Client: A phenylalanine sits in the middle of this site, on a helix beside a small sheet. The target is TusD, a sulfurtransferase complex subunit from Gammaproteobacteria: MRFALLVTAAPDQEAAFLAWRFADAALAEGHEIVRVFFAGAGVAHGNLLSTPPRDETPLTARWQRLQEEHDIELVVCVAAALRRGVVDDLNARSWELPAANLAVGFLISGLGQLAEAQLEADRLVTFPG

The starting design is a 63-residue minibinder: DEEEEEELVDRLLALILRAAAAIKEGSPEAERLIREIFSILESAPPSSIMYLVYQIAIQLLSN

A model of the two together, with the target as the first chain:
Amino acid sequence: MRFALLVTAAPDQEAAFLAWRFADAALAEGHEIVRVFFAGAGVAHGNLLSTPPRDETPLTARWQRLQEEHDIELVVCVAAALRRGVVDDLNARSWELPAANLAVGFLISGLGQLAEAQLEADRLVTFPG
Amino acid sequence: DEEEEEELVDRLLALILRAAAAIKEGSPEAERLIREIFSILESAPPSSIMYLVYQIAIQLLSN
């Protein structure tokens, strides 16, 4: 099956960990993840500065690994990202911010990408916070 | 026991994904898988993560 994921849970919430576990399990079972869309508090997944305790792998890094291995699109909602201080180089320049912090492998885009994913995928699965 | 819960979550996710595919294909296996999933969920100790897994099952397995 082809899945699209909507993650609004923050990276420190159980639903966010479950979203990653769902994606990993789906790929292991031979399914596809068309796109993972991070919105609301979920945009923090794209923040390269996310640093949990040293003995844990950050969810950001876990998603980056899946993106590299399976070529999954990781999309962060532009409006929610800017509101929560997650910015790419283009937006940092446009808003005259001192730095960009978007993690490698993530893209900033609008809600149209979610709508397109819903048309392409067999199912949309949501992970609310 | 957290190790037992993690194994149960992984087992449930695999069963849910197989059941979702079986439903889409019209496979008779879907009913057996759904019964197994909800039997496990009903017997598992209640926890926040188990409730979230239950919600995924509802999202994917109810039409």

Consultant: That is the target's Phe22, and the binder lays its first and third helices around it. All structures and binding outcomes here are computed, not measured.

Client: Binder Ser48, on the third helix, hydrogen-bonds to the target's Glu14. What happens with Ser48 to Ile?

Consultant: Predicted binding is sharply reduced, and no reliable bound arrangement emerges. A bulky, branched side chain may fit poorly beside that carboxylate.

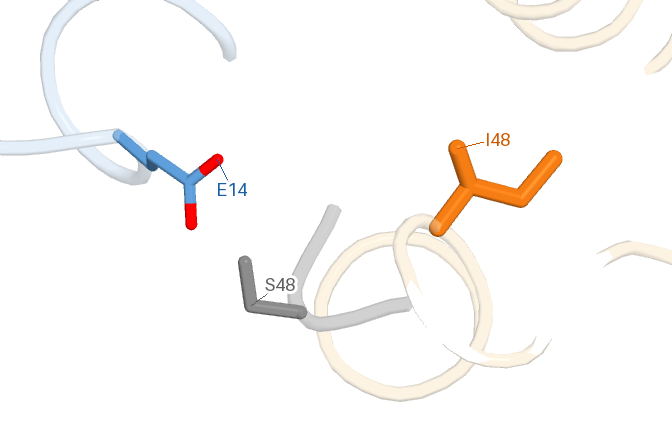
Ser48 to Ile, overlaid on the starting pose near target Glu14, with the old side chain gray, the new one orange and target residues blue. The close-ups each come from a single predicted structure, whose polar contacts are dashed; the text counts only contacts that most of the models share.

Client: Binder Leu60 rests on the target's Phe3, Phe22, Arg123 and Val125, with a backbone hydrogen bond to Arg123. How about Leu60 to Tyr?

Consultant: The modelled interface deteriorates badly, leaving the binder's placement uncertain. The ring is probably too large for this hydrophobic recess.

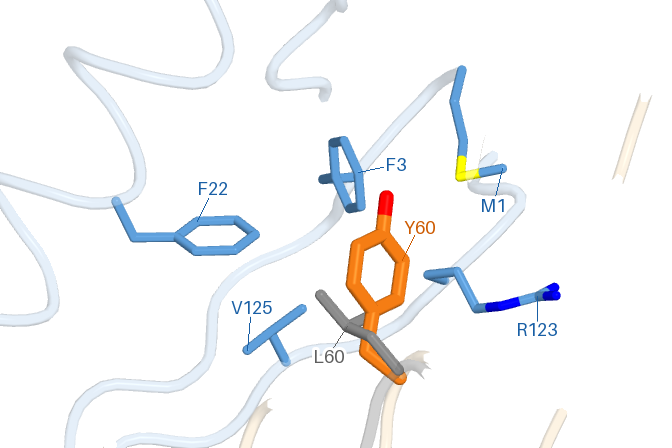
Leu60 to Tyr, with target Phe3, Phe22, Arg123 and Val125.

Client: On the first helix, binder Leu17 touches the target's Phe3, Phe22, Ala25, Ala26 and His31. What does Leu17 to Ala do?

Consultant: Predicted binding is essentially unchanged. Alanine reaches only Phe3 and Ala26, so the pocket apparently need not be full. The starting design remains the running best.

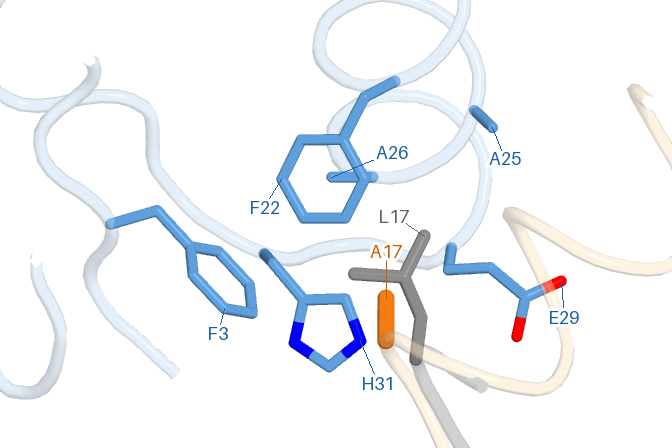
Leu17 to Ala, with target Phe3, Phe22, Ala25, Ala26 and His31.

Client: And Leu17 to Arg, in that same pocket?

Consultant: Here predicted binding is greatly reduced, with no dependable pose. Burying a long, charged side chain among nonpolar ones is likely costly.

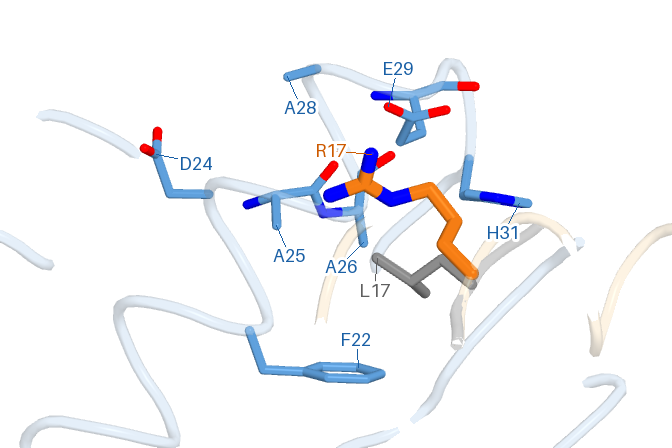
Leu17 to Arg, overlaid on the starting pose near target Phe22, Ala25, Ala26 and His31.

Client: Binder Leu52, on the third helix, lies against the target's Glu14 and Ala15. What about Leu52 to Gln?

Consultant: The modelled interface holds steady, and the change is not kept. Glutamine hydrogen-bonds to Glu14 and touches Ala15 and Leu18, suggesting that this spot accepts a flexible polar group.

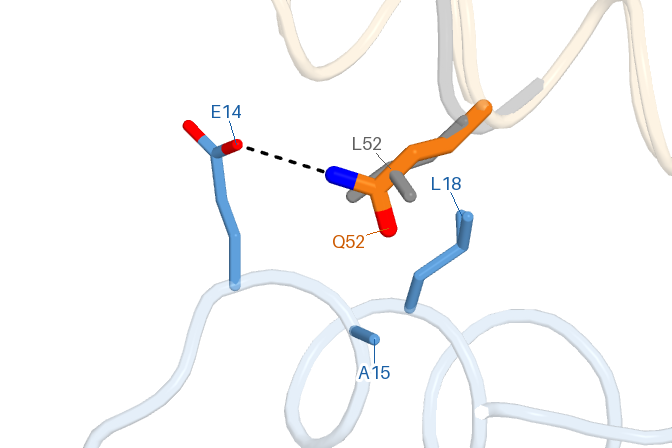
Leu52 to Gln, with target Glu14, Ala15 and Leu18.

Client: Nearby, binder Ile49 contacts only the target's Leu18. How does Ile49 to Met fare?

Consultant: The modelled interface improves, making this design the running best. Methionine touches Glu14 as well as Leu18, and binder Leu17 picks up the target's Glu29. The longer, unbranched chain probably follows the surface more closely.

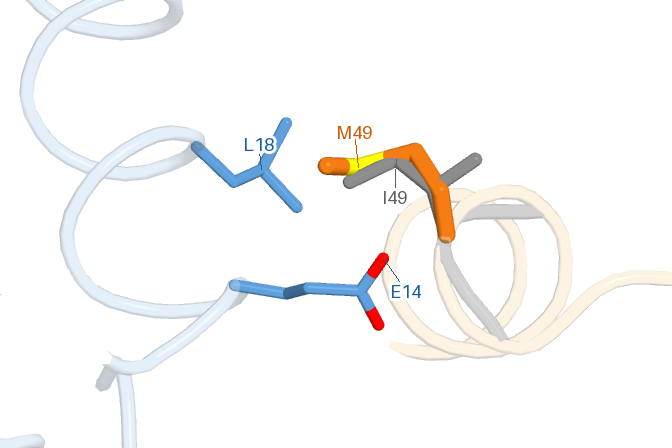
Ile49 to Met, with target Glu14 and Leu18.

Client: With Met49 in place, what about binder Leu52 to His, over the target's Glu14 and Ala15?

Consultant: Predicted binding is reduced. Histidine only grazes Glu14, Ala15 and Leu18. Its rigid ring may be unable to settle where leucine and glutamine can.

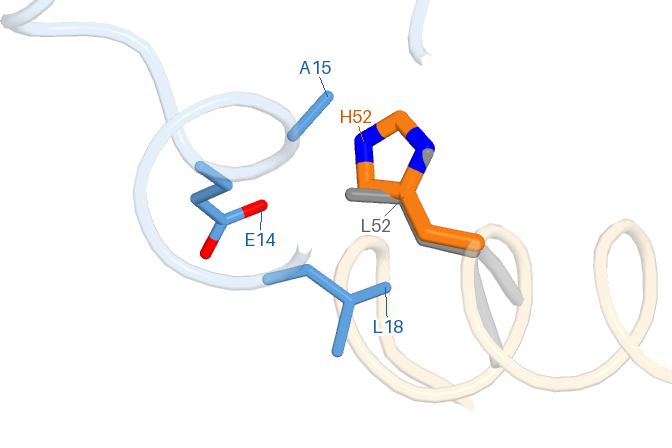
Leu52 to His, with target Glu14, Ala15 and Leu18.

Client: Binder Leu17 now has its original pocket plus the target's Glu29. What comes of Leu17 to Gln?

Consultant: A large deterioration of the modelled interface. Glutamine keeps most of those neighbors and hydrogen-bonds to the backbone of Phe22 and Ala26, but that seemingly fails to repay the burial of a polar amide.

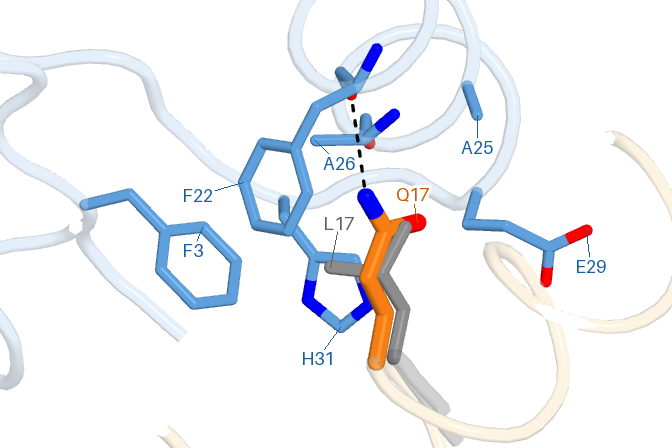
Leu17 to Gln, with target Phe3, Phe22, Ala25, Ala26 and His31.

Client: Binder Met49 spans the target's Glu14 and Leu18. Suppose we take Met49 to Tyr?

Consultant: The modelled interface deteriorates. Tyrosine retains both contacts and adds a hydrogen bond to the target's Arg21, so the contacts alone do not explain the result.

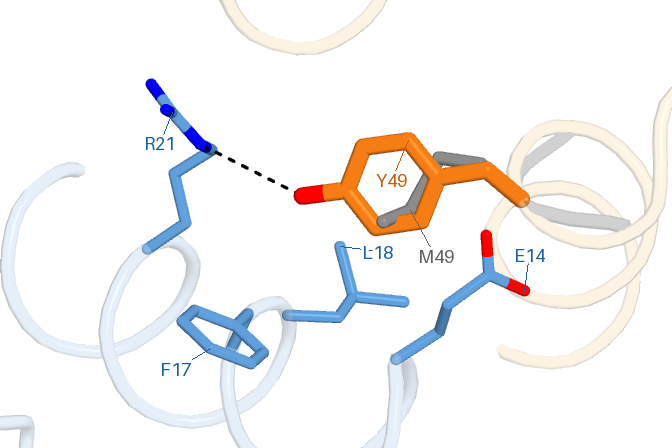
Met49 to Tyr, with target Glu14, Leu18 and Arg21.

Client: Binder Val53, on the third helix, also leans on the target's Leu18. What does Val53 to Ser give?

Consultant: Predicted binding is heavily reduced. Serine hardly reaches Leu18, and binder Leu60 loses the target's Val125. Valine's nonpolar bulk may help seat the whole helix.

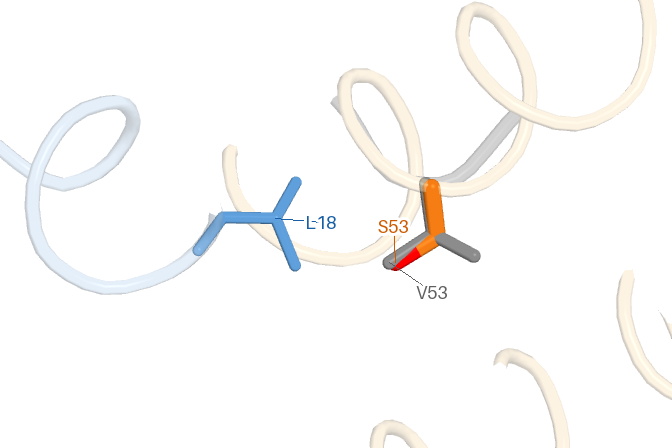
Val53 to Ser, with target Leu18.

Client: Binder Ala14, on the first helix, just brushes the target's Glu29. How about Ala14 to Arg?

Consultant: That leaves predicted binding about unchanged, and alanine stays. Arginine lies against Glu29 without forming a salt bridge, while binder Leu17 and Arg18 stop packing there. It looks like an even exchange.

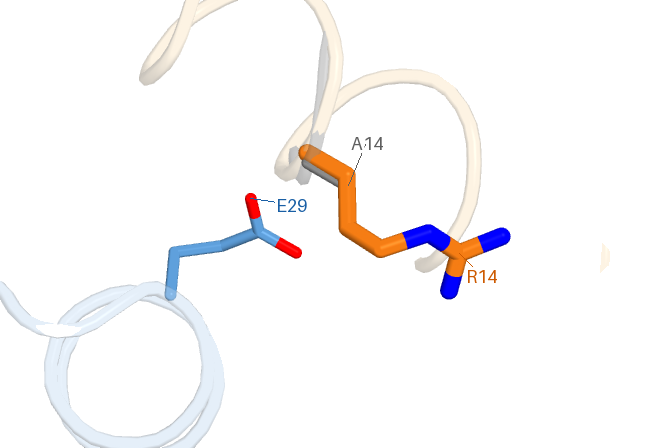
Ala14 to Arg, with target Glu29.

Client: What about binder Leu17 to Tyr, in the pocket by the target's Phe3 and Phe22?

Consultant: The modelled interface deteriorates severely. Tyrosine keeps leucine's neighbors and hydrogen-bonds to the backbone of Phe22 and Ala26, but binder Leu13 loses the target's Leu18 and Arg21. The ring may wedge the first helix out of position.

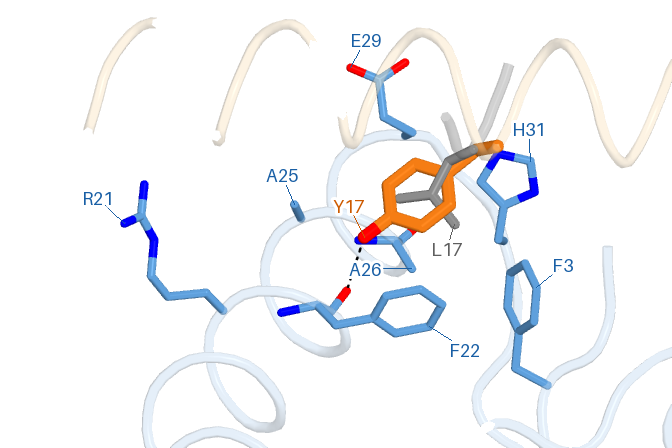
Leu17 to Tyr, with target Phe3, Arg21, Phe22, Ala25 and Ala26.

Client: Binder Glu6, early in the first helix, lies against the target's Arg21 and forms a salt bridge with it. What happens with Glu6 to Leu?

Consultant: Predicted binding is improved, and Leu6 joins Met49 in the running best. Leucine covers the target's Phe17 as well as Arg21. Shielding that aromatic ring is plausibly worth more than the salt bridge, especially since binder Asp10 also pairs with Arg21.

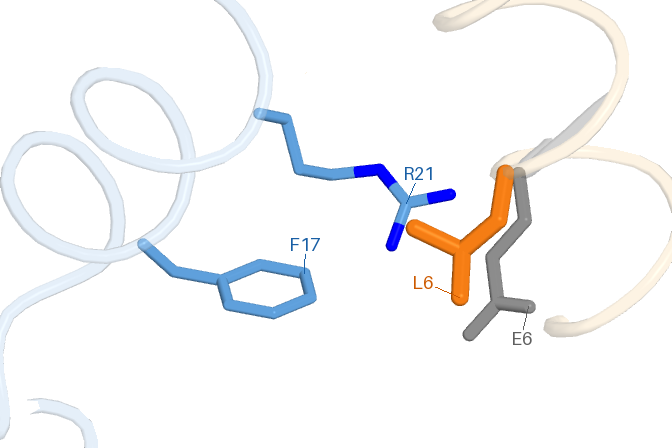
Glu6 to Leu, with target Phe17 and Arg21.

Client: Binder Leu60 still sits among the target's Phe3, Phe22, Arg123 and Val125. What about Leu60 to Val?

Consultant: The modelled interface comes out much the same, so leucine stays. Valine keeps both phenylalanines and the backbone bond to Arg123, though it loses Val125. A smaller aliphatic group seems sufficient.

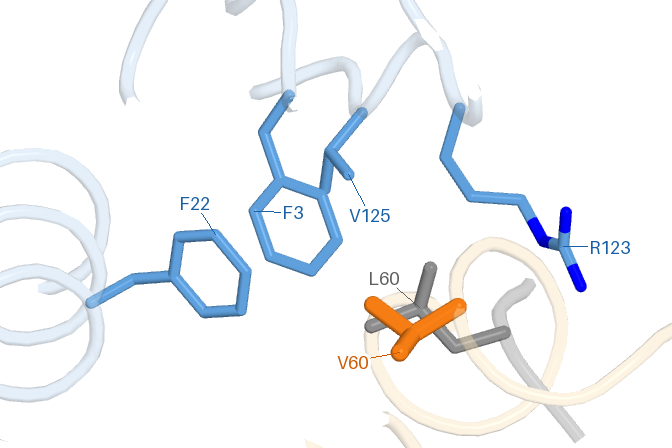
Leu60 to Val, with target Phe3, Phe22, Arg123 and Val125.

Client: Binder Val9, in the first helix, has only glancing contact with the target's Leu18. And Val9 to Pro?

Consultant: Predicted binding is strongly reduced. Proline merely skims Arg21, and farther along, binder Ala21 loses the target's Met1. Lacking a backbone NH, proline probably distorts the helix.

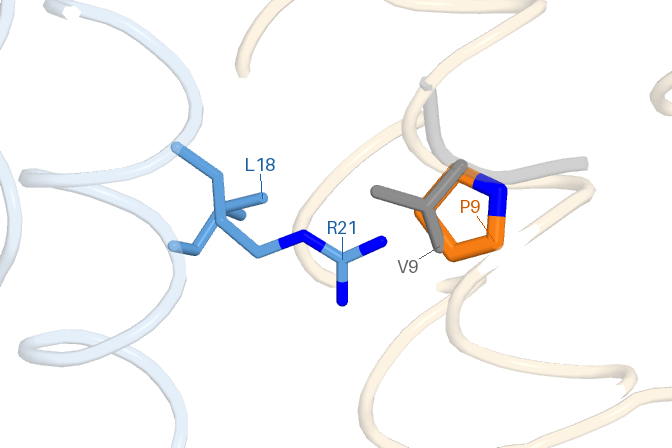
Val9 to Pro, with target Leu18 and Arg21.

Client: Binder Lys24 touches the target's Met1 and forms a salt bridge with its Asp122. How does Lys24 to Tyr do?

Consultant: Predicted binding is effectively unchanged, and lysine stays. Tyrosine contacts both and hydrogen-bonds to Asp122, while binder Ala20 and Ala21 lose Met1. Gains and losses may cancel.

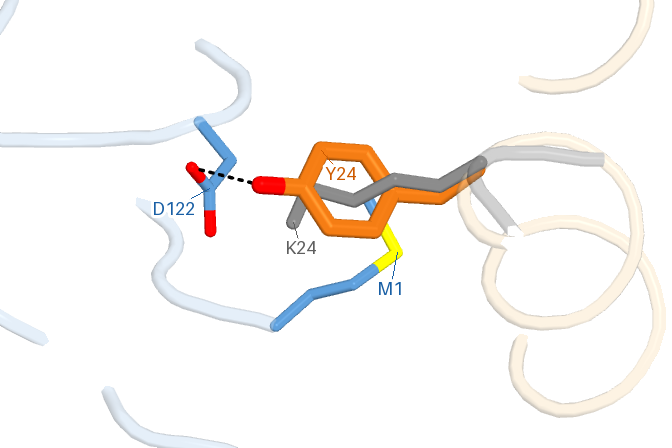
Lys24 to Tyr, with target Met1 and Asp122.

Client: What about binder Leu60 to Lys, against the target's Phe3, Phe22 and Val125?

Consultant: The modelled interface deteriorates drastically, and no trustworthy pose is found. The recess likely offers little to offset a buried charge.

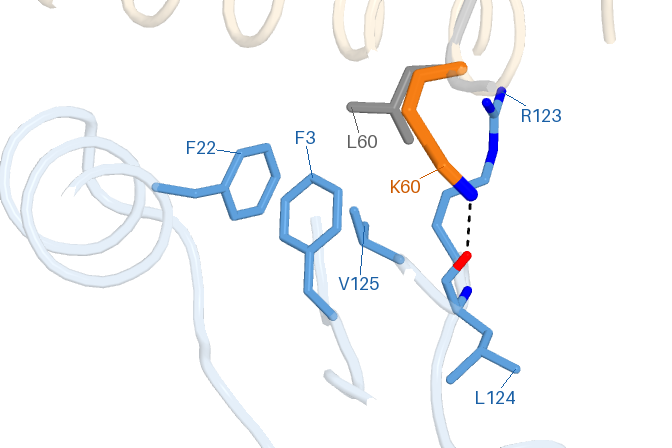
Leu60 to Lys, with target Phe3, Phe22, Arg123 and Val125.

Client: And binder Leu17 to Glu, among the target's Phe3, Phe22, Ala25 and Ala26?

Consultant: Predicted binding is reduced by a wide margin, again without a settled placement. A carboxylate would presumably shed its water in a mostly nonpolar pocket, with the target's Glu29 close by.

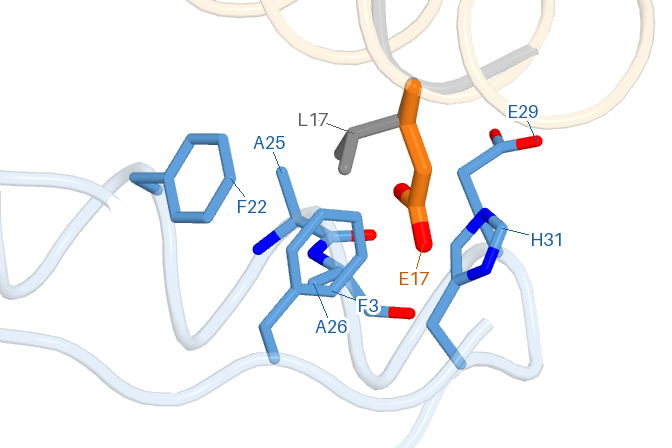
Leu17 to Glu, overlaid on the earlier pose near target Phe3, Phe22, Ala26 and Glu29.

Client: Binder Glu2, at the start of the first helix, makes no lasting contact with the target. What does Glu2 to Arg do?

Consultant: The modelled interface improves, and this becomes the running best. Arginine forms a salt bridge with the target's Glu14, and binder Leu13 gains Ala25. Binder Ser48 loses its bond to Glu14 and Ile56 loses Leu18, but the new charge pair seems to outweigh that.

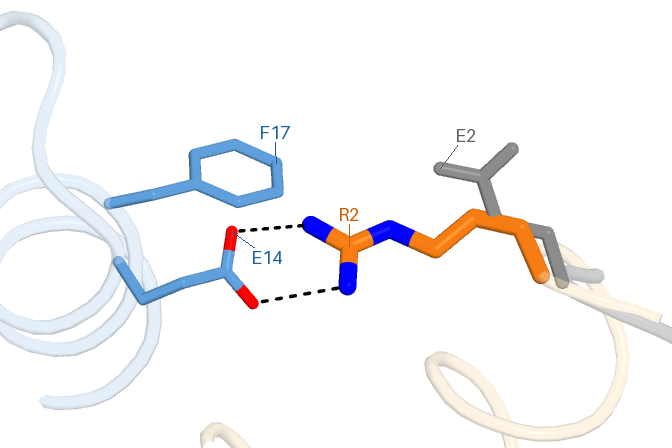
Glu2 to Arg, with target Glu14 and Phe17.

Client: Which design is best overall?

Consultant: The one combining Ile49 to Met, Glu6 to Leu and Glu2 to Arg. Its predicted binding is greatly improved over the start, and its interface is modelled with confidence. Its sequence is: DREEELELVDRLLALILRAAAAIKEGSPEAERLIREIFSILESAPPSSMMYLVYQIAIQLLSN

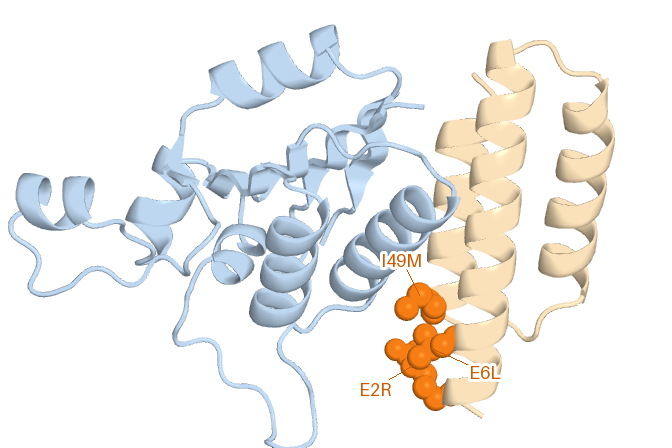
The final complex, with the target pale blue, the binder pale orange and side chains that differ from the start as orange spheres.

Client: So what does this target want from a binder?

Consultant: The predictions favor an aliphatic core. Binder Leu17 and Leu60 meet the target's Phe3 and Phe22, joined at Phe22 by Leu13 and Ile56, which were never varied. Over the target's Leu18, they favor nonpolar valine at binder position 53 and flexible methionine at 49, while 52 accepts leucine or glutamine.

At the rim, they favor leucine at binder position 6 to cover the target's Phe17, and arginine at 2 to pair with its Glu14. Binder Asp10, Arg18 and Lys24 form salt bridges with the target's Arg21, Glu29 and Asp122 respectively, though tyrosine serves about as well at 24. Binder Gln59 and Leu60 hydrogen-bond to the edge of the target's sheet.

Smaller nonpolar side chains are tolerated at binder positions 17 and 60, but the predictions go against charge or tyrosine at either, and against glutamine at 17. They also disfavor isoleucine at 48, tyrosine at 49, histidine at 52, serine at 53 and proline at 9, within the first helix.